# Side-chain replacements in a minibinder against D-aminoacyl-tRNA deacylase

Target, bacterial D-aminoacyl-tRNA deacylase: MRALVQRVANASVTVNGEETGAIEGGLLVLLGVRTGDTAQEADWIADKIAALRVFPDETGRMNLSLADTGRDALVVSQFTLYGSLKKGTRPSFSSAAAPQEAEALYERVVARLADTLGRPVPTGRFGAHMDVRLLNDGPVTLLLEREASGAA

Starting minibinder, 91 residues: GELTLTAEVVVDPNDPKRVVVVVTLEDENGKKLTVSLEATPNGLAAAEDLLADFASDDDYEVEVDLEVEFEDPDDPASGSVTASVRRRPKR

A model of the two together, with the target as the first chain:
Amino acid sequence: MRALVQRVANASVTVNGEETGAIEGGLLVLLGVRTGDTAQEADWIADKIAALRVFPDETGRMNLSLADTGRDALVVSQFTLYGSLKKGTRPSFSSAAAPQEAEALYERVVARLADTLGRPVPTGRFGAHMDVRLLNDGPVTLLLEREASGAA
Amino acid sequence: GELTLTAEVVVDPNDPKRVVVVVTLEDENGKKLTVSLEATPNGLAAAEDLLADFASDDDYEVEVDLEVEFEDPDDPASGSVTASVRRRPKR
């Protein structure tokens, strides 16, 4: 499972001109689900997102998490995080989980993150064409991965 | 177990004043963290802490050291990064 995490001044998702989720200062999370991912990968990813110390404290050091600051996460499904270009310039997505399995684990990540934070987590719309807007605040970008080593 | 650490300096071609360090740490259990932060003392310290916290567990303490040098302090493209990782048993 992969989570591309960006610290943002703001982010939003629209589908057909309708906003599905938006945050001010917080974390935009692009989540990719791999074939063979389980609840263990989902729970680990969710717990790590909540605990990432990427927000400045009173000294200006990156020392505070989402939980410490009361800031929000916006979670968006992104199967293309499993795009492989090993054989050329056309990506292959054979490691991405099937849609039904991917949706279940995506919803599990969202639910666990909301439970840990004690508040709802805004989302995109799974499987839709989404317009994602963000302003990266930093820049600060992290890629969290938990999967079998060397398998892709 | 083995830890793999890779690091590079990246200058934004559309903003040559913006220099980032991209660092990847992977453990033997398929857990990987890649961080992309500004190549400043505060950004490097944050990257070290994030990577060390990520890789440390009940059995091992991890220390990450990142050093960025600029041959010309006024030229972001002269930047280079040296990265090291140490893993020690806690017992």

The site centred on a strand near the target's C-terminus, running from Val140 to Arg146, with Pro139 in the loop just before it. Nearby, the target presented Trp44 and Lys48 from a helix, and Arg53, Val54, Arg61 and Met62 from a loop region.

In the starting model, the binder's third strand paired with the target strand through backbone hydrogen bonds, while its first helix lay against target Trp44, Val54, Met62, Leu142 and Leu144. All structures here were generated by a model and scored to predict effects on binding; nothing was measured. Each variant carried one replacement and was compared with the baseline, meaning the best design up to that point.

## The paired strand

Replacing binder Val35 with Tyr gave a variant far inferior to the starting design by the score. Val35, in the third strand, had rested against target Leu142. With tyrosine, the binder could not be placed reliably, so there were no new contacts to interpret. A large ring with a polar tip may have been too much for a space suited to compact valine.

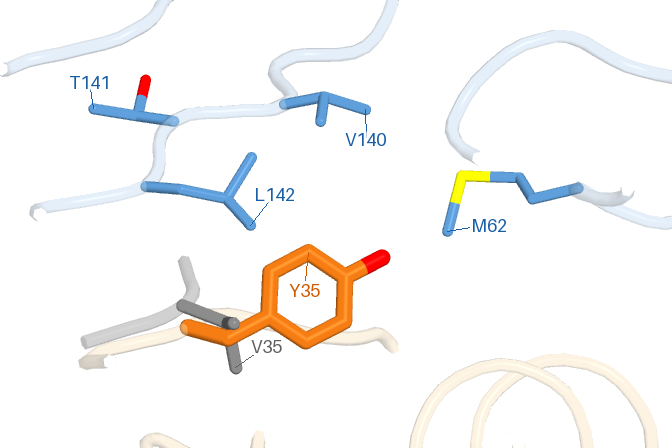
Binder Val35 to Tyr, with the old side chain in gray, the new one in orange, and target Met62, Val140, Thr141 and Leu142 in blue. Throughout, dashed lines are the polar contacts of just the one model drawn; the text goes by what most predictions agree on, which may be fewer bonds.

Binder Lys31 to Arg left the score about level, and lysine stayed. Both side chains, near the start of the third strand, lay against target Trp44 and Arg146, and both held a positive charge close to that of Arg146. The replacement changed the shape of the charged group but preserved the packing and the presumed repulsion.

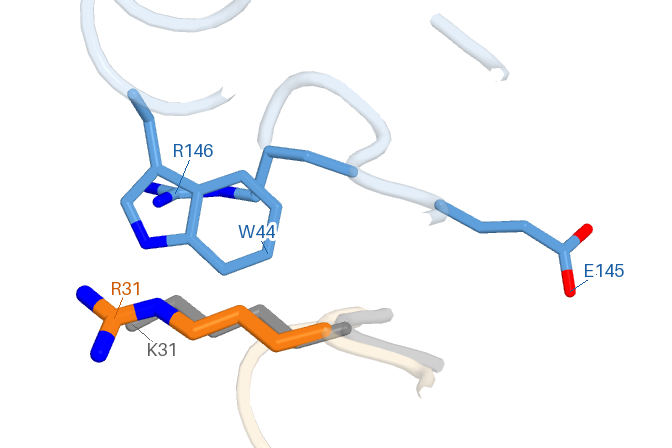
Binder Lys31 to Arg, beside target Trp44, Glu145 and Arg146.

The variant with binder Leu33 to Val was inferior by the score and was set aside. Leucine had reached from the third strand to target Leu142 and Leu144, whereas the valine variant yielded no dependable arrangement of the complex. Valine generally suits strands, but it is a carbon shorter and probably could not cover the same hydrophobic surface.

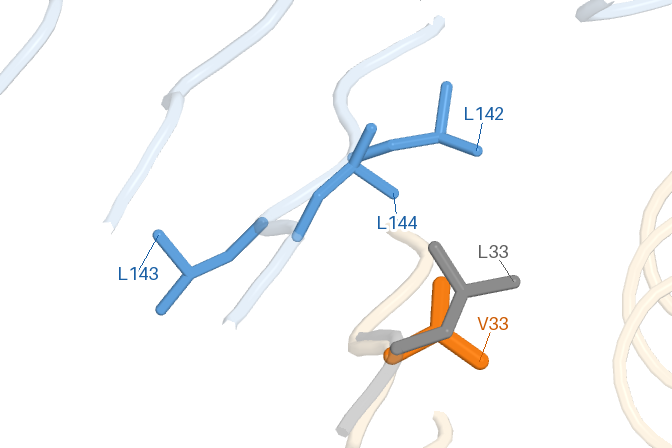
Binder Leu33 to Val, with target Leu142, Leu143 and Leu144.

Binder Thr34 to Glu proved inferior by a wide margin. Thr34 had formed a backbone hydrogen bond with target Leu143 in the middle of the strand pairing, and the variant's position on the target was uncertain. Glutamate has the same backbone groups, so that contact alone did not explain the result. Losing a β-branched residue may have weakened the strand, or the added charge may have been poorly accommodated near Leu143.

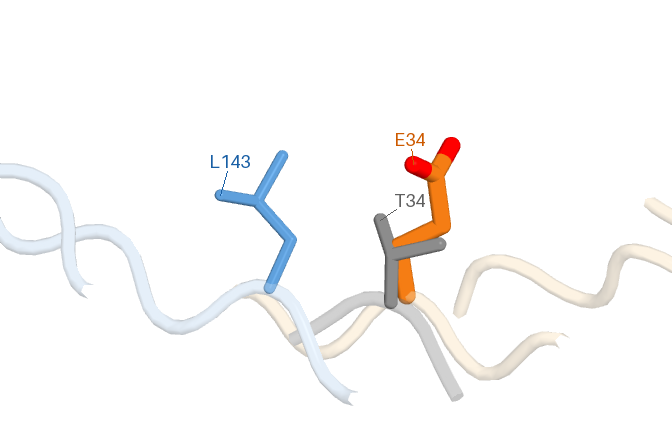
Binder Thr34 to Glu, next to target Leu143.

By the score, binder Glu38 to Asp was comparable to the baseline, which kept its glutamate. Glu38 had leaned on target Pro139 at the far end of the third strand, and the shorter aspartate only grazed that ring. The contact therefore appeared to contribute little.

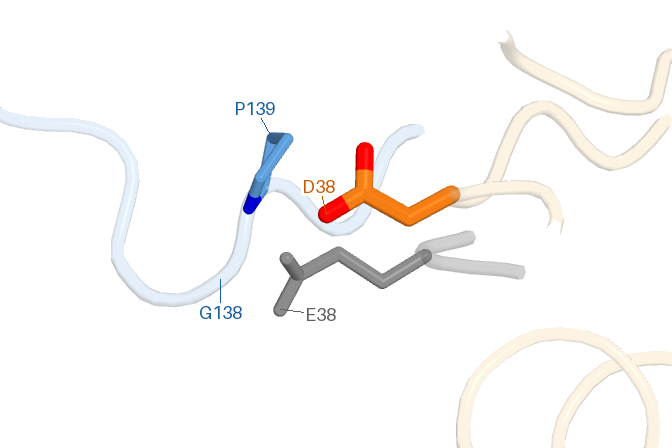
Binder Glu38 to Asp, near target Gly138 and Pro139.

## Polar positions around the interface

In the binder's first helix, Asn42 to Met made no appreciable difference to the score and was not retained. Asparagine had no consistent partner on the target, and methionine just brushed target Gly60. Such a glancing approach presumably buried too little of the hydrophobic side chain to matter.

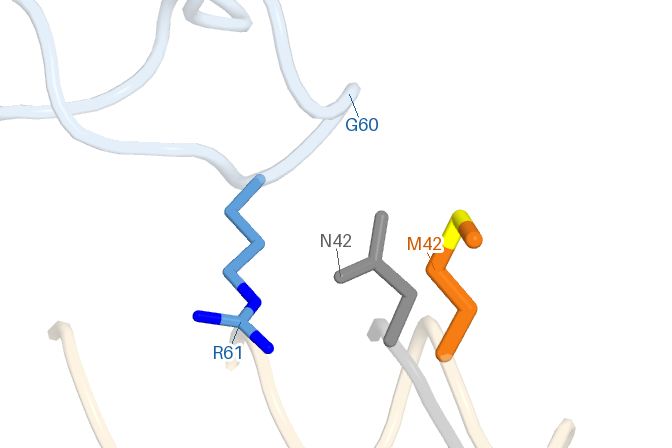
Binder Asn42 to Met, with target Gly60 and Arg61.

Reversing a charge on the third strand, binder Lys32 to Glu, produced an inferior variant by the score. Lys32 had engaged target Glu145 through a backbone hydrogen bond, side-chain packing and a salt bridge. No trustworthy placement emerged for the variant. Either the loss of the salt bridge or repulsion between the two glutamates could have been responsible.

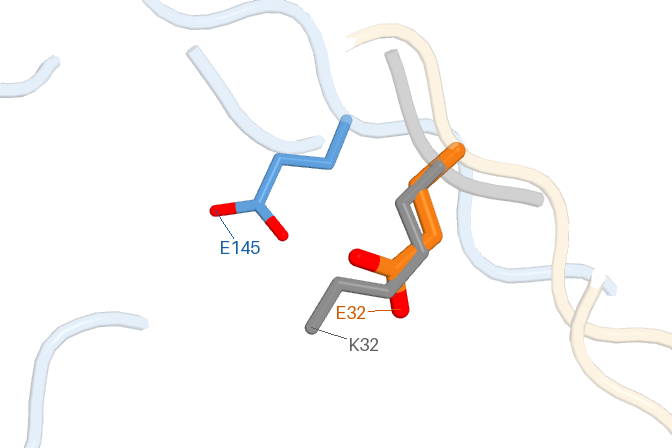
Binder Lys32 to Glu, beside target Glu145.

At the same binder position, Lys32 to Val scored on a par with the baseline, and lysine again remained. Valine kept the backbone hydrogen bond and the packing with target Glu145 while giving up the salt bridge. Read together, the two variants suggested that a positive charge was dispensable, at least with a strand-favoring substitute, and that glutamate had more likely suffered from facing another acid.

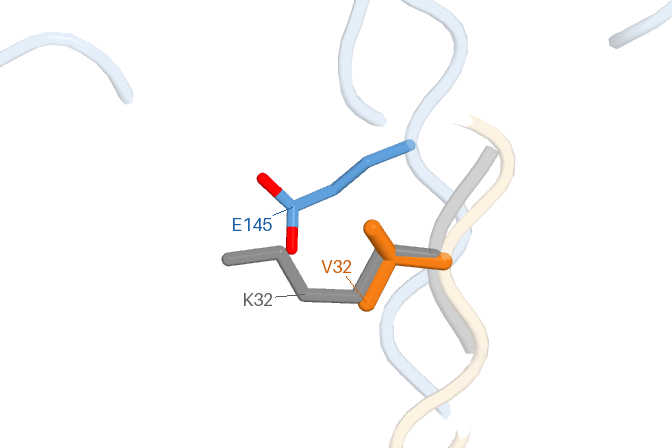
Binder Lys32 to Val, beside target Glu145.

Binder Glu28 to Arg was neither superior nor inferior by the score, so the starting design was still the baseline. The position lay in a loop, and neither side chain made lasting contact with the target. That separation probably explained why even a charge reversal was tolerated.

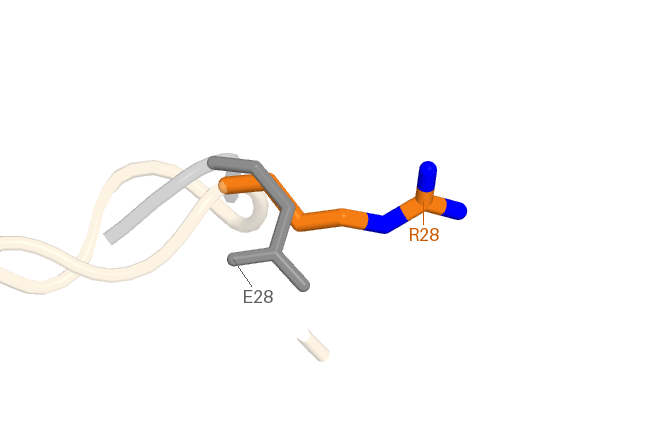
Binder Glu28 to Arg, with no target residue near enough to be drawn.

Binder Lys31 to Glu was superior by the score and became the baseline. Like lysine, glutamate lay against target Trp44 and Arg146, but it also accepted a hydrogen bond from Trp44 and formed a salt bridge with Arg146. Elsewhere, binder Phe54 gained contact with target Lys48. Since arginine at position 31 had changed little, the likely cause was the exchange of a repelling charge for a complementary one that could also engage the indole NH.

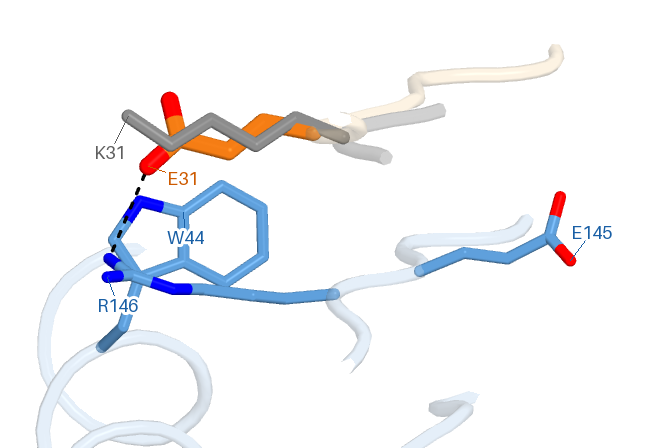
Binder Lys31 to Glu, with target Trp44, Glu145 and Arg146.

## The helix against the target loop

On the baseline carrying Glu31, binder Leu50 to Pro was far inferior by the score. Leucine had extended from the first helix to target Val54 and Leu142, and the proline variant could not be positioned with confidence. Proline lacks the amide hydrogen needed for helical hydrogen bonding, so it may have distorted the helix as well as removing leucine's hydrophobic reach.

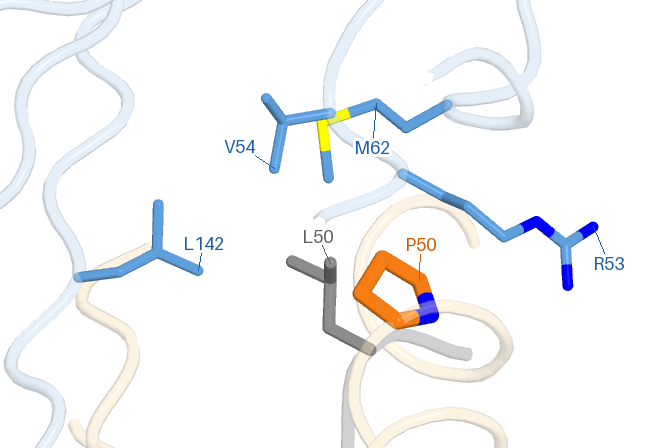
Binder Leu50 to Pro, among target Arg53, Val54, Met62 and Leu142.

One helical turn earlier, binder Ala46 to Asp gave a superior score and was carried forward alongside Glu31. Alanine had simply touched target Met62. Aspartate preserved that contact, accepted a hydrogen bond from the Met62 backbone and made a salt bridge with target Arg61. Its short acidic side chain seemed well matched to a loop offering a positive charge and a backbone donor side by side.

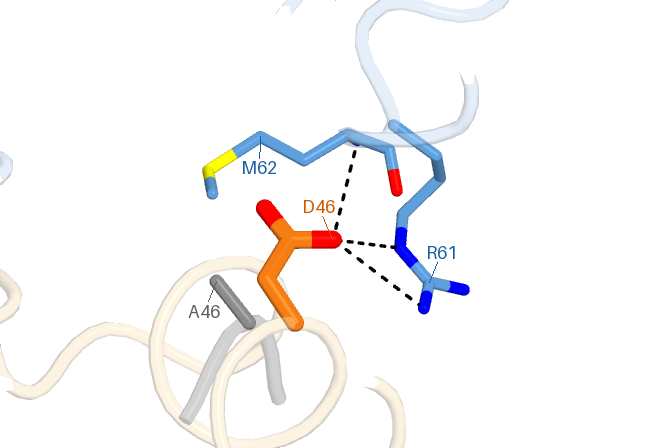
Binder Ala46 to Asp, beside target Arg61 and Met62.

Binder Leu50 to Phe came out greatly inferior to this baseline, and leucine was kept. In the baseline model, Leu50 sat among target Arg53, Val54, Met62 and Leu142. Phenylalanine lost Met62 but retained the others, a modest change that did not fully account for so large a drop. The rigid ring may have fitted poorly between the target's loop and strand. Together with the proline result, this suggested that the position depended on leucine's shape as well as its nonpolar character.

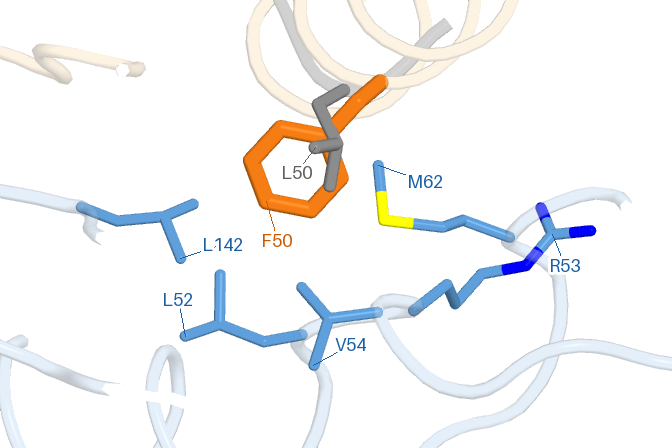
Binder Leu50 to Phe, among target Leu52, Arg53, Val54, Met62 and Leu142.

## The binder's other strands

The score placed binder Val20 to Leu as superior, and the replacement joined Glu31 and Asp46 in the baseline. Valine, in the second strand, had made no persistent contact with the target, whereas leucine reached target Pro139. The extra length probably let it cover nonpolar surface on the proline ring and extend the interface.

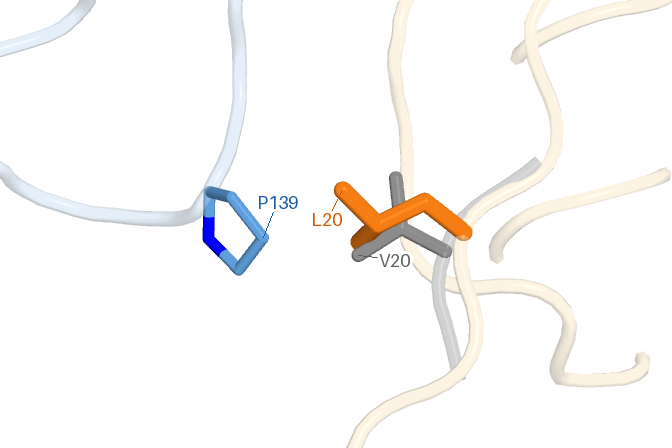
Binder Val20 to Leu, near target Pro139.

With binder Ser80 to Thr, the score was essentially unchanged, and the baseline kept serine. Neither residue, in the fifth strand, had a regular contact with the target, so the added methyl group apparently had nothing to act on at the interface.

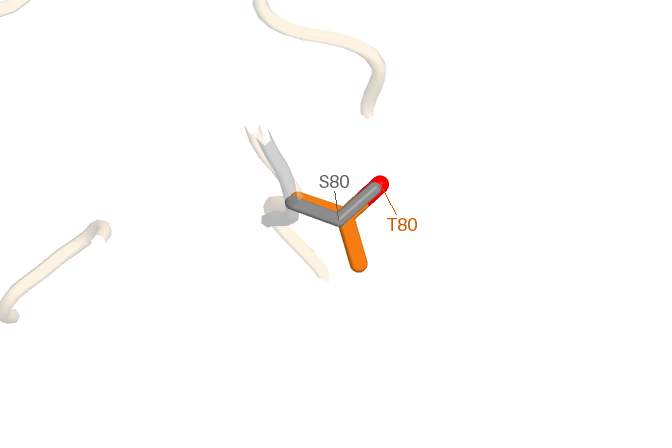
Binder Ser80 to Thr, with no target residue within drawing range.

## The whole interface

The best design combined Val20 to Leu, Lys31 to Glu and Ala46 to Asp. It was far superior to the starting design by the score, and its interface was predicted with confidence.

Final minibinder: GELTLTAEVVVDPNDPKRVLVVVTLEDENGEKLTVSLEATPNGLADAEDLLADFASDDDYEVEVDLEVEFEDPDDPASGSVTASVRRRPKR

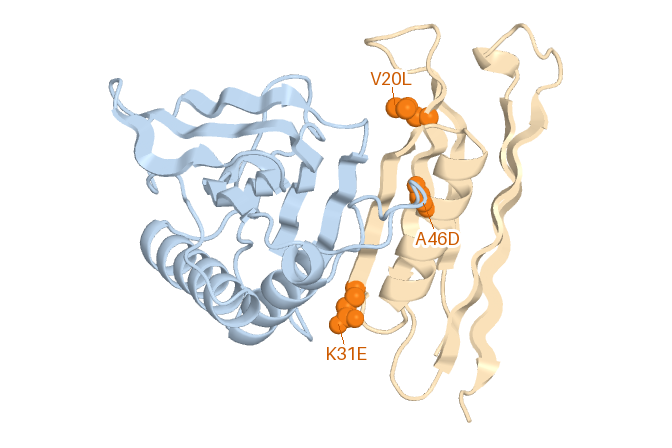
The final complex, with the target in pale blue, the binder in pale orange and the side chains that differ from the start as orange spheres.

The predictions favored a binder strand paired with the target's, with backbone hydrogen bonds from binder Lys32, Thr34 and Ser36 to target Glu145, Leu143 and Thr141, respectively. Hydrophobic side chains filled in alongside: binder Leu33 and Val35 covered target Leu142, with Leu33 also reaching Leu144, and binder Leu37 met target Met62 and Val140. From the helix, binder Leu50 bridged the target's loop and strand, and Phe54 lay against target Trp44, Lys48 and Leu144. At binder position 20, leucine was long enough to join binder Arg18 on target Pro139.

Around this core, the predictions favored acids facing the target's arginines: glutamate at binder position 31 for target Arg146 and Trp44, and aspartate at 46 for target Arg61 and the Met62 backbone. Binder Asp49 and Asp53 also formed salt bridges with target Arg61 and Arg53 in the final model, although no variant tested them. Binder positions 28, 38, 42 and 80 were indifferent to the replacements tried, and 32 accepted valine.

For predicted binding, the binder changes to avoid were tyrosine at 35, phenylalanine or proline at 50, shortening to valine at 33, and glutamate at 32 or 34. Overall, the models preferred aliphatic side chains of fitting size in the core, with negative charge added where the target offered a positive partner.